# Minibinder design against a YCII-related domain-containing protein

The target is a YCII-related domain-containing protein from Hyphomicrobiales.

Target sequence: MYVILLRFSSNKQAASSHMAGHNEWIRTGVADGVFLVVGSLQPQQGGAIIARGESREAIEQRVASDPFVREDVVRPEILEMSVNVVADSMAFLTENQAA

Starting binder: GFSEEEIDSLSDEEFEELLEFEKEMMSGLLEIQIEAEGGEISEEMEEEIEEEHERIKRDVFEYAEENPEVTKVELLYRYSDRFQAVMREIYRRQ

Modelled complex:
């Protein structure tokens, strides 16, 4: 399971020019079942994603394909998290550890 | 990322551009959520989003006029909290 931080970087002023490609990248990650949560770091610190269901190498390649990452609008940090305790409604999160 | 010092140092025009960016980002995320559930964002929803953005932006600048010591970071929090609540309400009604 991954926590992905997308902090604004040196080219953050170009964000509007790349927003359509970034949103398509988000849409693909959600549609693939990889992105479970997508949110904004307040105040205007960038984005954060909770992801599962693929290898470390695969998630690194996925994040590298984000137009915001390619254009240095954001700088990614990928934190790998072992799932130790879950609420009952989140029991499916323990299945990701078999990858 | 944007430090609090960077946000507080923005001109009013730059601050409005920051709010416009937040509107565009949140609108895109709402569209993605609706589409993931098999729906589509309507022109009426887009019009409501724009109207609420302008209203909240106006209220935030009026608050700043009444409270001259307020920082742009605080104004950004006031905009974001209200606009996120609007986006959640639009989503729940659709």
């Amino acid at each position: 399971m991954y926590v992905i931080l997308l902090r604004f970087s040196s080219n953050k002023q170009a964000a509007s020019s790349h927003m359509a490609g970034h949103n398509e990248w988000i849409r693909t990650g959600v549609a693939d079942g990889v992105f479970l949560v997508v949110g904004s770091l307040q105040p205007q610190q960038g984005g954060a994603i909770i992801a599962r269901g693929e290898s470390r190498e695969a998630i690194e390649q996925r994040v590298a394909s984000d137009p915001f990452v390619r254009e240095d609008v954001v700088r990614p940090e990928i934190l790998e998290m072992s799932v130790n305790v879950v609420a009952d409604s989140m029991a499916f999160l323990t299945e990701n550890q078999a990858a | 990322g944007f430090s609090e010092e960077e946000i507080d140092s923005l001109s009013d025009e730059e601050f409005e551009e920051l709010l416009e960016f937040e509107k565009e980002m949140m609108s895109g995320l709402l569209e993605i959520q609706i589409e993931a559930e098999g729906g589509e964002i309507s022109e009426e929803m887009e019009e409501e989003i724009e109207e609420e953005h302008e209203r909240i932006k106006r209220d935030v600048f009026e608050y700043a006029e009444e409270n001259p010591e307020v920082t742009k970071v605080e104004l950004l929090y006031r905009y974001s909290d209200r606009f996120q609540a609007v986006m959640r309400e639009i989503y729940r009604r659709q």

All structures and binding effects here come from computation, and only experiments could confirm them.

## The binder's N-terminal segment and central helices

The first candidate, S3E+I32L, is predicted to be severely damaging. In the starting design, Ser3 only grazes the target's Gln45, whereas Ile32, on the binder's helix 2, rests against the target's helical residues Asn23, Ile26 and Arg27. The candidate has no reliable bound model, so its new contacts are unknown. Moving the side-chain branch at position 32 may spoil a close fit, but the added charge at position 3 could also contribute.

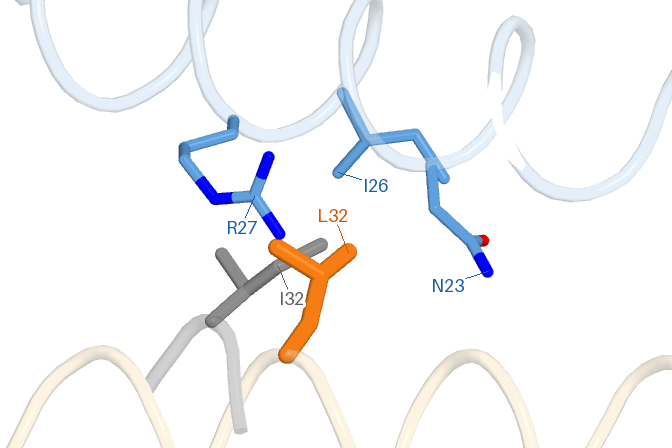
I32L beside the target's Asn23, Ile26 and Arg27, with the old side chain in gray, the new one in orange and target residues in blue. Throughout, dashed lines are the polar contacts of just the one model drawn; the discussion ignores those that don't recur across predictions.

E65R is predicted to be tolerated, with essentially no change. Neither glutamate nor arginine at this helix 3 position keeps a contact with the target, which probably explains why reversing the charge matters so little. The starting design remains the running best.

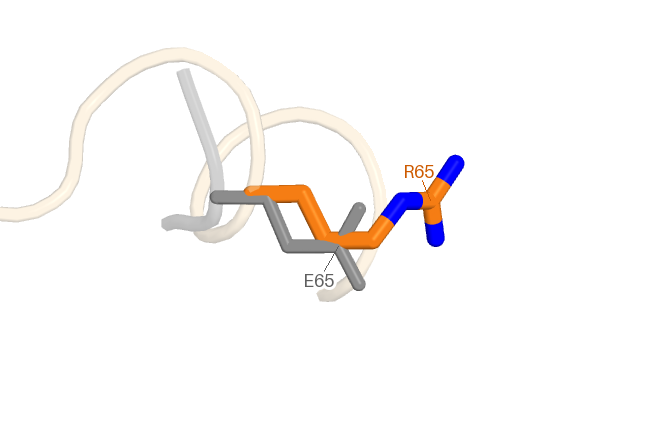
E65R, with no target residue near enough to be drawn.

With G1H+L29I, predicted affinity decreases sharply. The binder's Gly1 forms a backbone-to-backbone hydrogen bond with Phe8 on a target strand, and its Leu29 lies against the target's Ile26. The candidate cannot be placed with confidence. Histidine adds bulk where there was no side chain, and isoleucine brings a branch close to the helix backbone; either could disturb the fit.

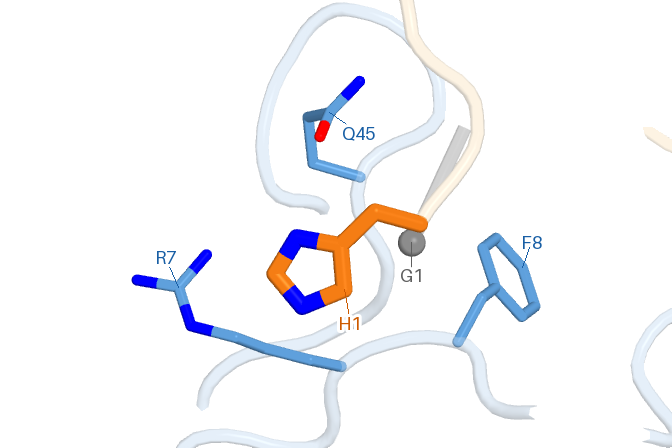
G1H near the target's Arg7, Phe8 and Gln45.

E6F is predicted to be damaging. Glu6, on the binder's helix 1, forms a salt bridge with the target's Lys12, while the phenylalanine finds no lasting partner. The likely cost is that a charge pair disappears and no hydrophobic packing takes its place.

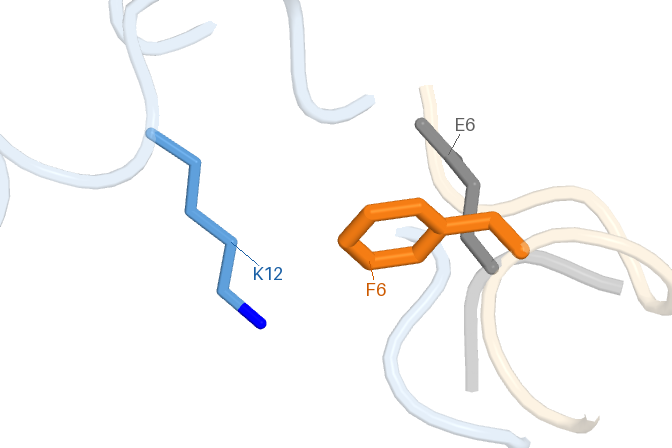
E6F and the target's Lys12.

## Helix 2 along the target's Gln44, Met19 and Ile26

Predicted affinity decreases steeply for E22L+E24D. The binder's Glu22 hydrogen-bonds to Gln44 in a target loop, and its Glu24 just reaches the target's Met19. No dependable pose emerges for the candidate. A leucine side chain cannot form that hydrogen bond, and aspartate is shorter and less favorable in a helix than glutamate, so both swaps are plausible causes.

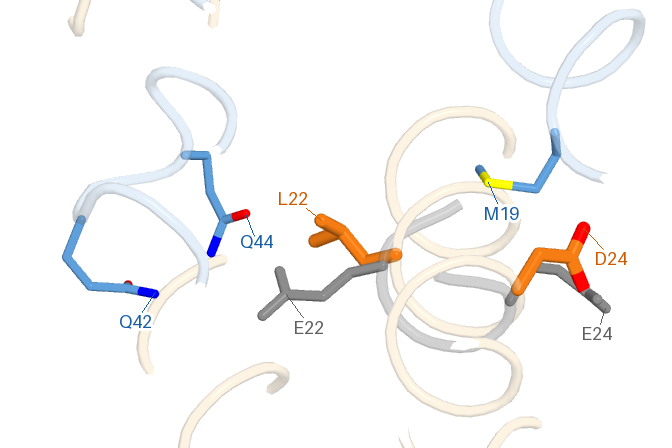
E22L+E24D with the target's Met19, Gln42 and Gln44.

S3N+E22I is predicted to be damaging, and its placement on the target is uncertain. The binder's Ser3 has only a marginal contact with the target's Gln45 to lose, while isoleucine removes the carboxylate that bonds to the target's Gln44. Two different hydrophobic replacements for Glu22 now accompany a loss, suggesting that its polar group is useful, although neither is tested alone.

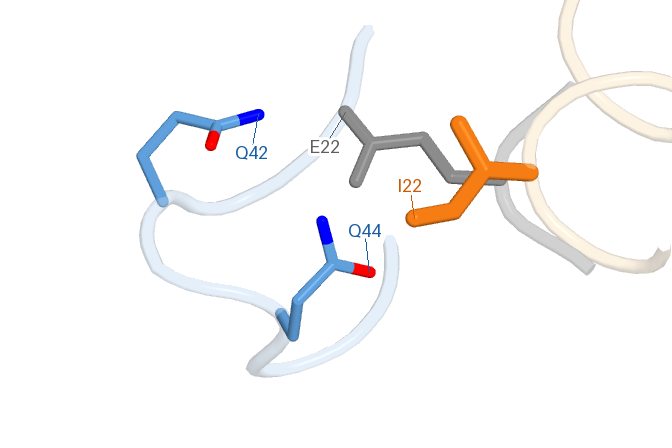
E22I next to the target's Gln42 and Gln44.

For F21Y+L29V, the decrease in predicted affinity is large. The binder's Phe21 sits on a nonpolar patch formed by the target's Phe8, Ala15 and Met19, and its Leu29 meets the target's Ile26. Without a credible pose, the explanation is conjecture: tyrosine may push a hydroxyl into greasy surroundings, and valine, branched near the backbone like the earlier isoleucine, may suit the helix less well than leucine.

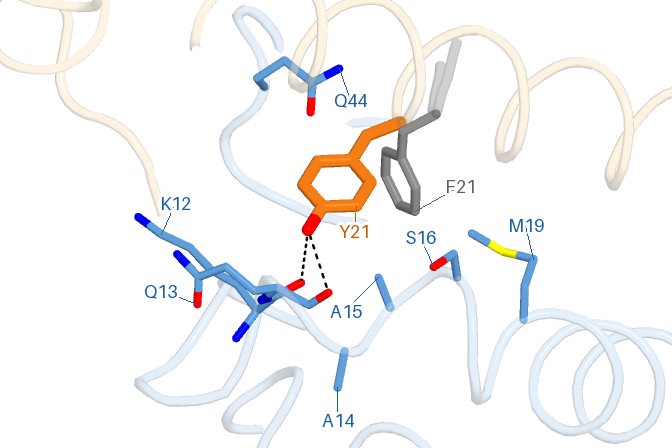
F21Y among the target's Lys12, Gln13, Ala14, Ala15, Ser16, Met19 and Gln44.

On its own, E24Y is predicted to be damaging. The binder's Glu24 makes only glancing contact with the target's Met19, and the tyrosine version yields no trustworthy complex. So faint a contact does not explain the loss, but the result shows that a residue at the edge of an interface is not necessarily free to change.

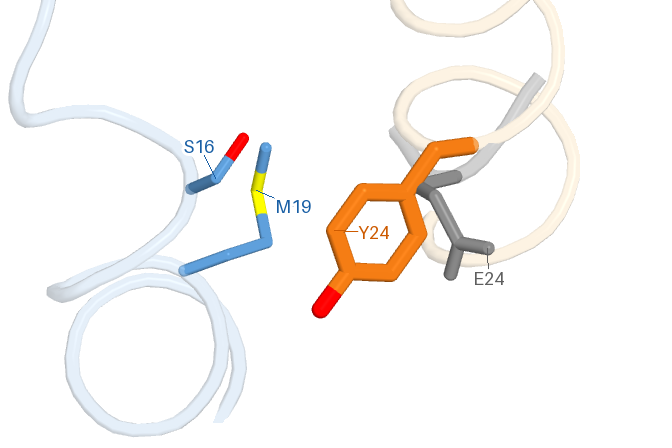
E24Y near the target's Ser16 and Met19.

E24V+I32Q brings a large decrease in predicted affinity, and the binding mode is unresolved. Valine removes the charge from the binder position beside the target's Met19. Glutamine puts a polar amide where the binder's Ile32 nestles against the target's Asn23, Ile26 and Arg27. Either change could be responsible.

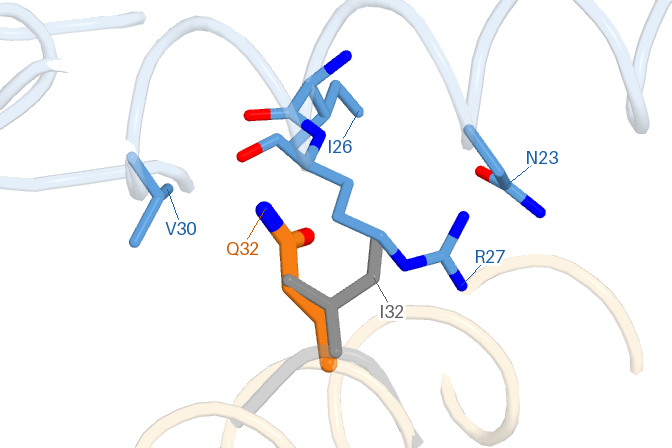
I32Q, with the variant laid onto the earlier design's pose, beside the target's Asn23, Ile26, Arg27 and Val30.

The single swap I32S is predicted to be severely damaging. Here the effect belongs to binder position 32 alone. Although no convincing pose is available, small, polar serine presumably cannot cover the target's Ile26 and the adjacent parts of Asn23 and Arg27 as isoleucine does. This fits a site that needs nonpolar bulk, perhaps of a particular shape.

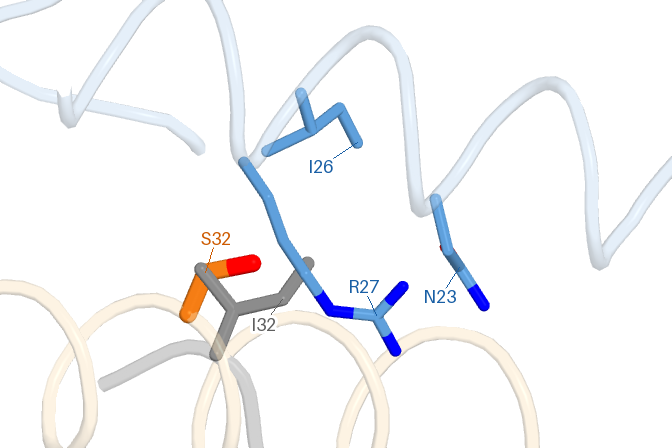
I32S facing the target's Asn23, Ile26 and Arg27.

Predicted affinity decreases greatly with I32M+E35D. The binder's Ile32 and Glu35 both engage the target's Arg27, by packing and by a salt bridge respectively, and the candidate has no well-defined pose. Methionine stays hydrophobic but lacks isoleucine's compact branch, while aspartate keeps the charge but shortens its reach. Both swaps look conservative, yet together they may lose the geometry this site needs.

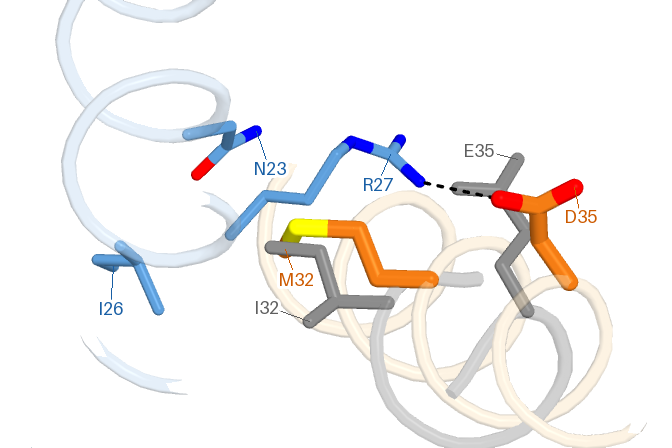
I32M+E35D with the target's Asn23, Ile26 and Arg27.

## Around the target's Phe8, His22 and Arg27

G1L+M25Y is predicted to be damaging. Leucine at binder position 1 lies against the target's Arg7 and Gln45, but the backbone hydrogen bond that Gly1 makes to the target's Phe8 is gone. On helix 2, Met25 contacts the target's Met19, His22 and Phe68; tyrosine keeps the first two and adds a hydrogen bond to His22, but loses Phe68. The new contacts apparently fail to repay the old ones, though the cost cannot be assigned to either swap.

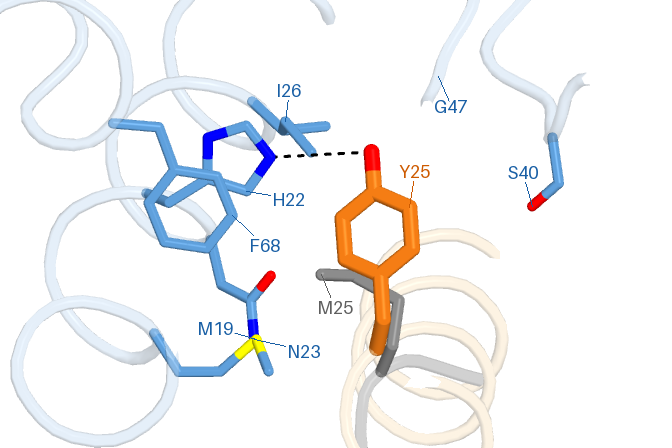
M25Y surrounded by the target's Met19, His22, Asn23, Ile26, Ser40, Gly47 and Phe68.

E35F causes a steep decrease in predicted affinity. The binder's Glu35 pairs with the target's Arg27, and a neutral ring cannot reproduce that salt bridge. The candidate's pose is unreliable, but this isolated swap, read alongside the earlier aspartate, suggests that both the charge and the length of glutamate may matter. The running best is still the starting design.

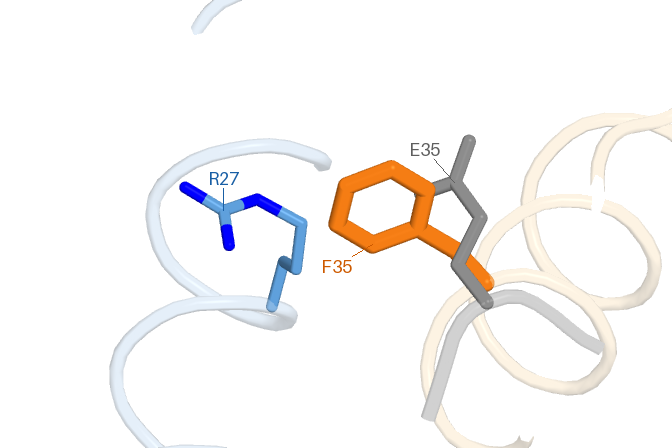
E35F opposite the target's Arg27.

F2L is predicted to be strongly advantageous and becomes the running best. In the binder's N-terminal loop, Phe2 leans on the target's Phe8 and Lys12 and makes a backbone hydrogen bond to Gln45. Leucine retains only the hydrogen bond, so the explanation probably lies in the changes around it.

The binder's Phe21 now packs against the target's Lys12, its Leu18 gains a backbone hydrogen bond to the target's Gln44, and its Glu24 bonds to the target's Ser16. Meanwhile, the binder's Glu6 loses its salt bridge, and its Met25 and Leu29 no longer pack on the target's Met19 and Ile26, respectively. One reading is that the smaller side chain lets helix 2 settle into a more favorable position. The salt bridge that seemed useful in the starting design is dispensable in this arrangement.

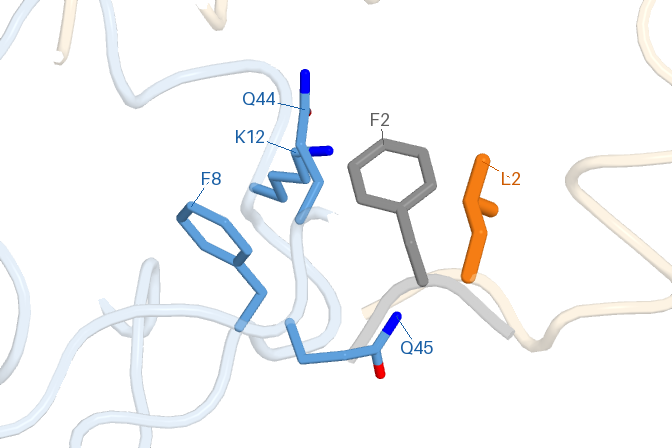
F2L with the target's Phe8, Lys12, Gln44 and Gln45.

Predicted affinity increases with L18M+K57V, and this candidate takes over as the running best. Methionine at position 18 of the binder's helix 2 keeps leucine's packing and backbone hydrogen bond with the target's Gln44, and the binder's Phe21 now reaches Gln44 too. Position 57, on helix 3, has no persistent target contact as lysine or valine. Flexible methionine may make room for the ring, but an indirect effect of Val57 cannot be excluded, and both swaps are carried forward.

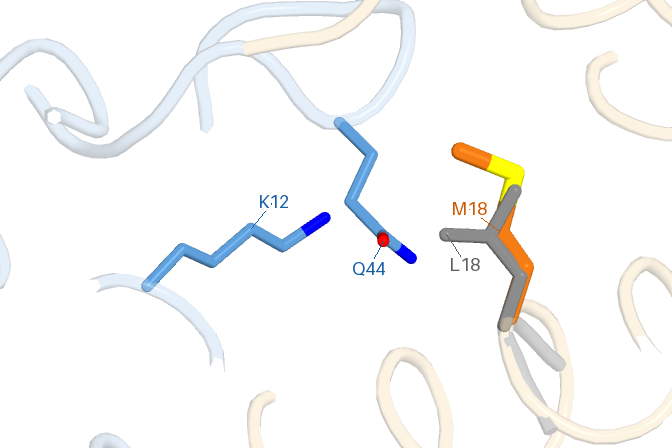
L18M beside the target's Lys12 and Gln44.

## The rim at the target's Gln42 and Pro43

S80T is predicted to be tolerated, giving no appreciable gain or loss. On the binder's helix 4, serine and threonine both just brush the target's Gln42, so the extra methyl group seems to find little to do. Elsewhere, the binder's Met25 loses its packing against the target's Gln44, at no evident cost. The swap is not kept.

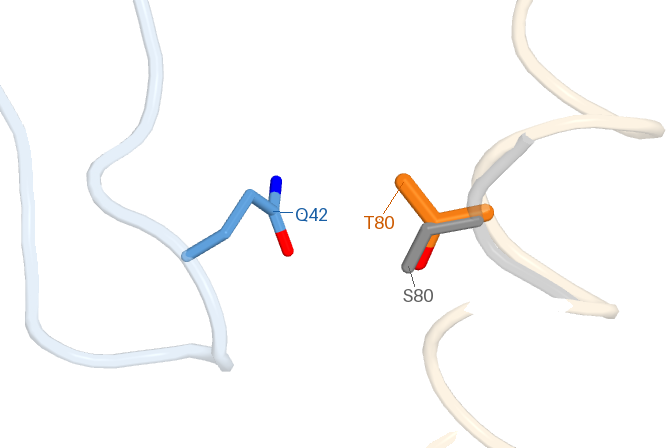
S80T near the target's Gln42.

With E4D+F83M, predicted affinity is about the same. Glu4, on the binder's helix 1, has no stable target contact, and aspartate only skims the target's Pro43. Position 83, on helix 4, engages the target with neither side chain. Both swaps appear too peripheral to matter, and the running best stands.

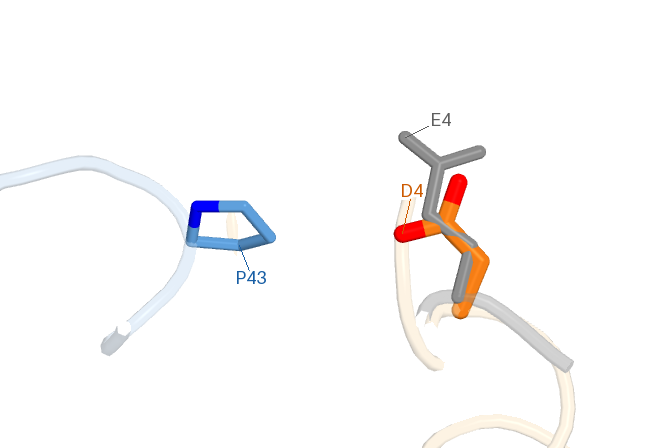
E4D and the target's Pro43.

E20D+S80T leaves predicted affinity essentially unchanged. Although position 20 lies on the binder's helix 2, neither acid there holds a target contact, and Thr80 again sits at the fringe of the target's Gln42. Shortening a glutamate seems harmless where it has no partner to reach. Neither swap is carried forward.

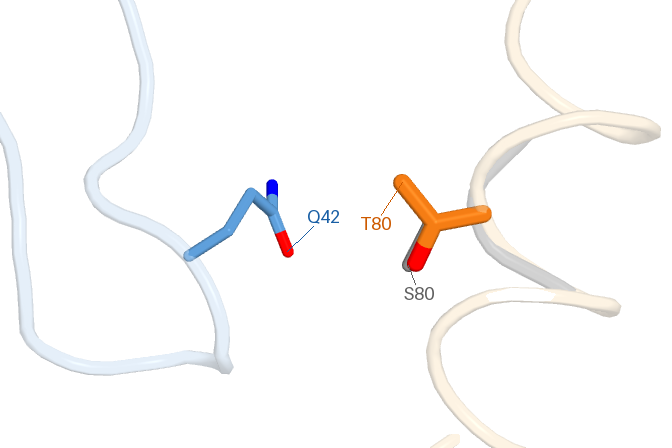
S80T, as part of E20D+S80T, next to the target's Gln42.

## The assembled interface

The best design overall carries F2L+L18M+K57V. Its predicted affinity is far higher than that of the starting design, and its interface is modelled with confidence.

Final binder: GLSEEEIDSLSDEEFEEMLEFEKEMMSGLLEIQIEAEGGEISEEMEEEIEEEHERIVRDVFEYAEENPEVTKVELLYRYSDRFQAVMREIYRRQ

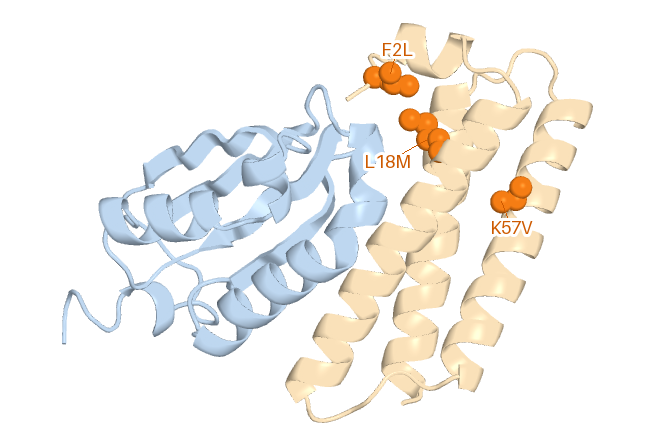
The whole final complex, with the target in pale blue, the binder in pale orange and the side chains that differ from the start as orange spheres.

## What this target wants from a binder

The predictions favor a binder whose helix 2 offers nonpolar side chains flanked by well-placed glutamates. In the final model, the binder's Phe21 covers the target's Phe8, Lys12, Ala15, Met19 and Gln44, and its Met25 adds packing on Phe8 and Gln44. Farther along, the binder's Ile32 fits against the target's Asn23, Ile26 and Arg27, while its Glu35 pairs with that arginine. Single swaps support keeping isoleucine at 32 and glutamate at 24 and 35, with Glu24 now bonding to the target's Ser16.

At the N-terminus, the predictions favor leucine over phenylalanine at binder position 2, the largest gain seen. The binder's Gly1 and Leu2 attach through their backbones to the target's Phe8 and Gln45. The target's Gln42 to Gln44 loop is held by the binder's flexible Met18, polar Glu22 and hydrophobic Ile7, Leu76 and Tyr77. The last three are untested, and Met18 is supported only together with Val57.

The clearest things to avoid are a small polar residue at binder position 32 and aromatic rings in place of Glu24 or Glu35. Replacing the binder's Gly1, Phe21, Glu22, Met25 or Leu29 also looks risky, though that evidence comes from paired swaps. All these predicted losses arise on the starting design and may differ after F2L. The swaps tried at binder positions 4, 20, 65, 80 and 83 are predicted to be tolerated but offer no gain.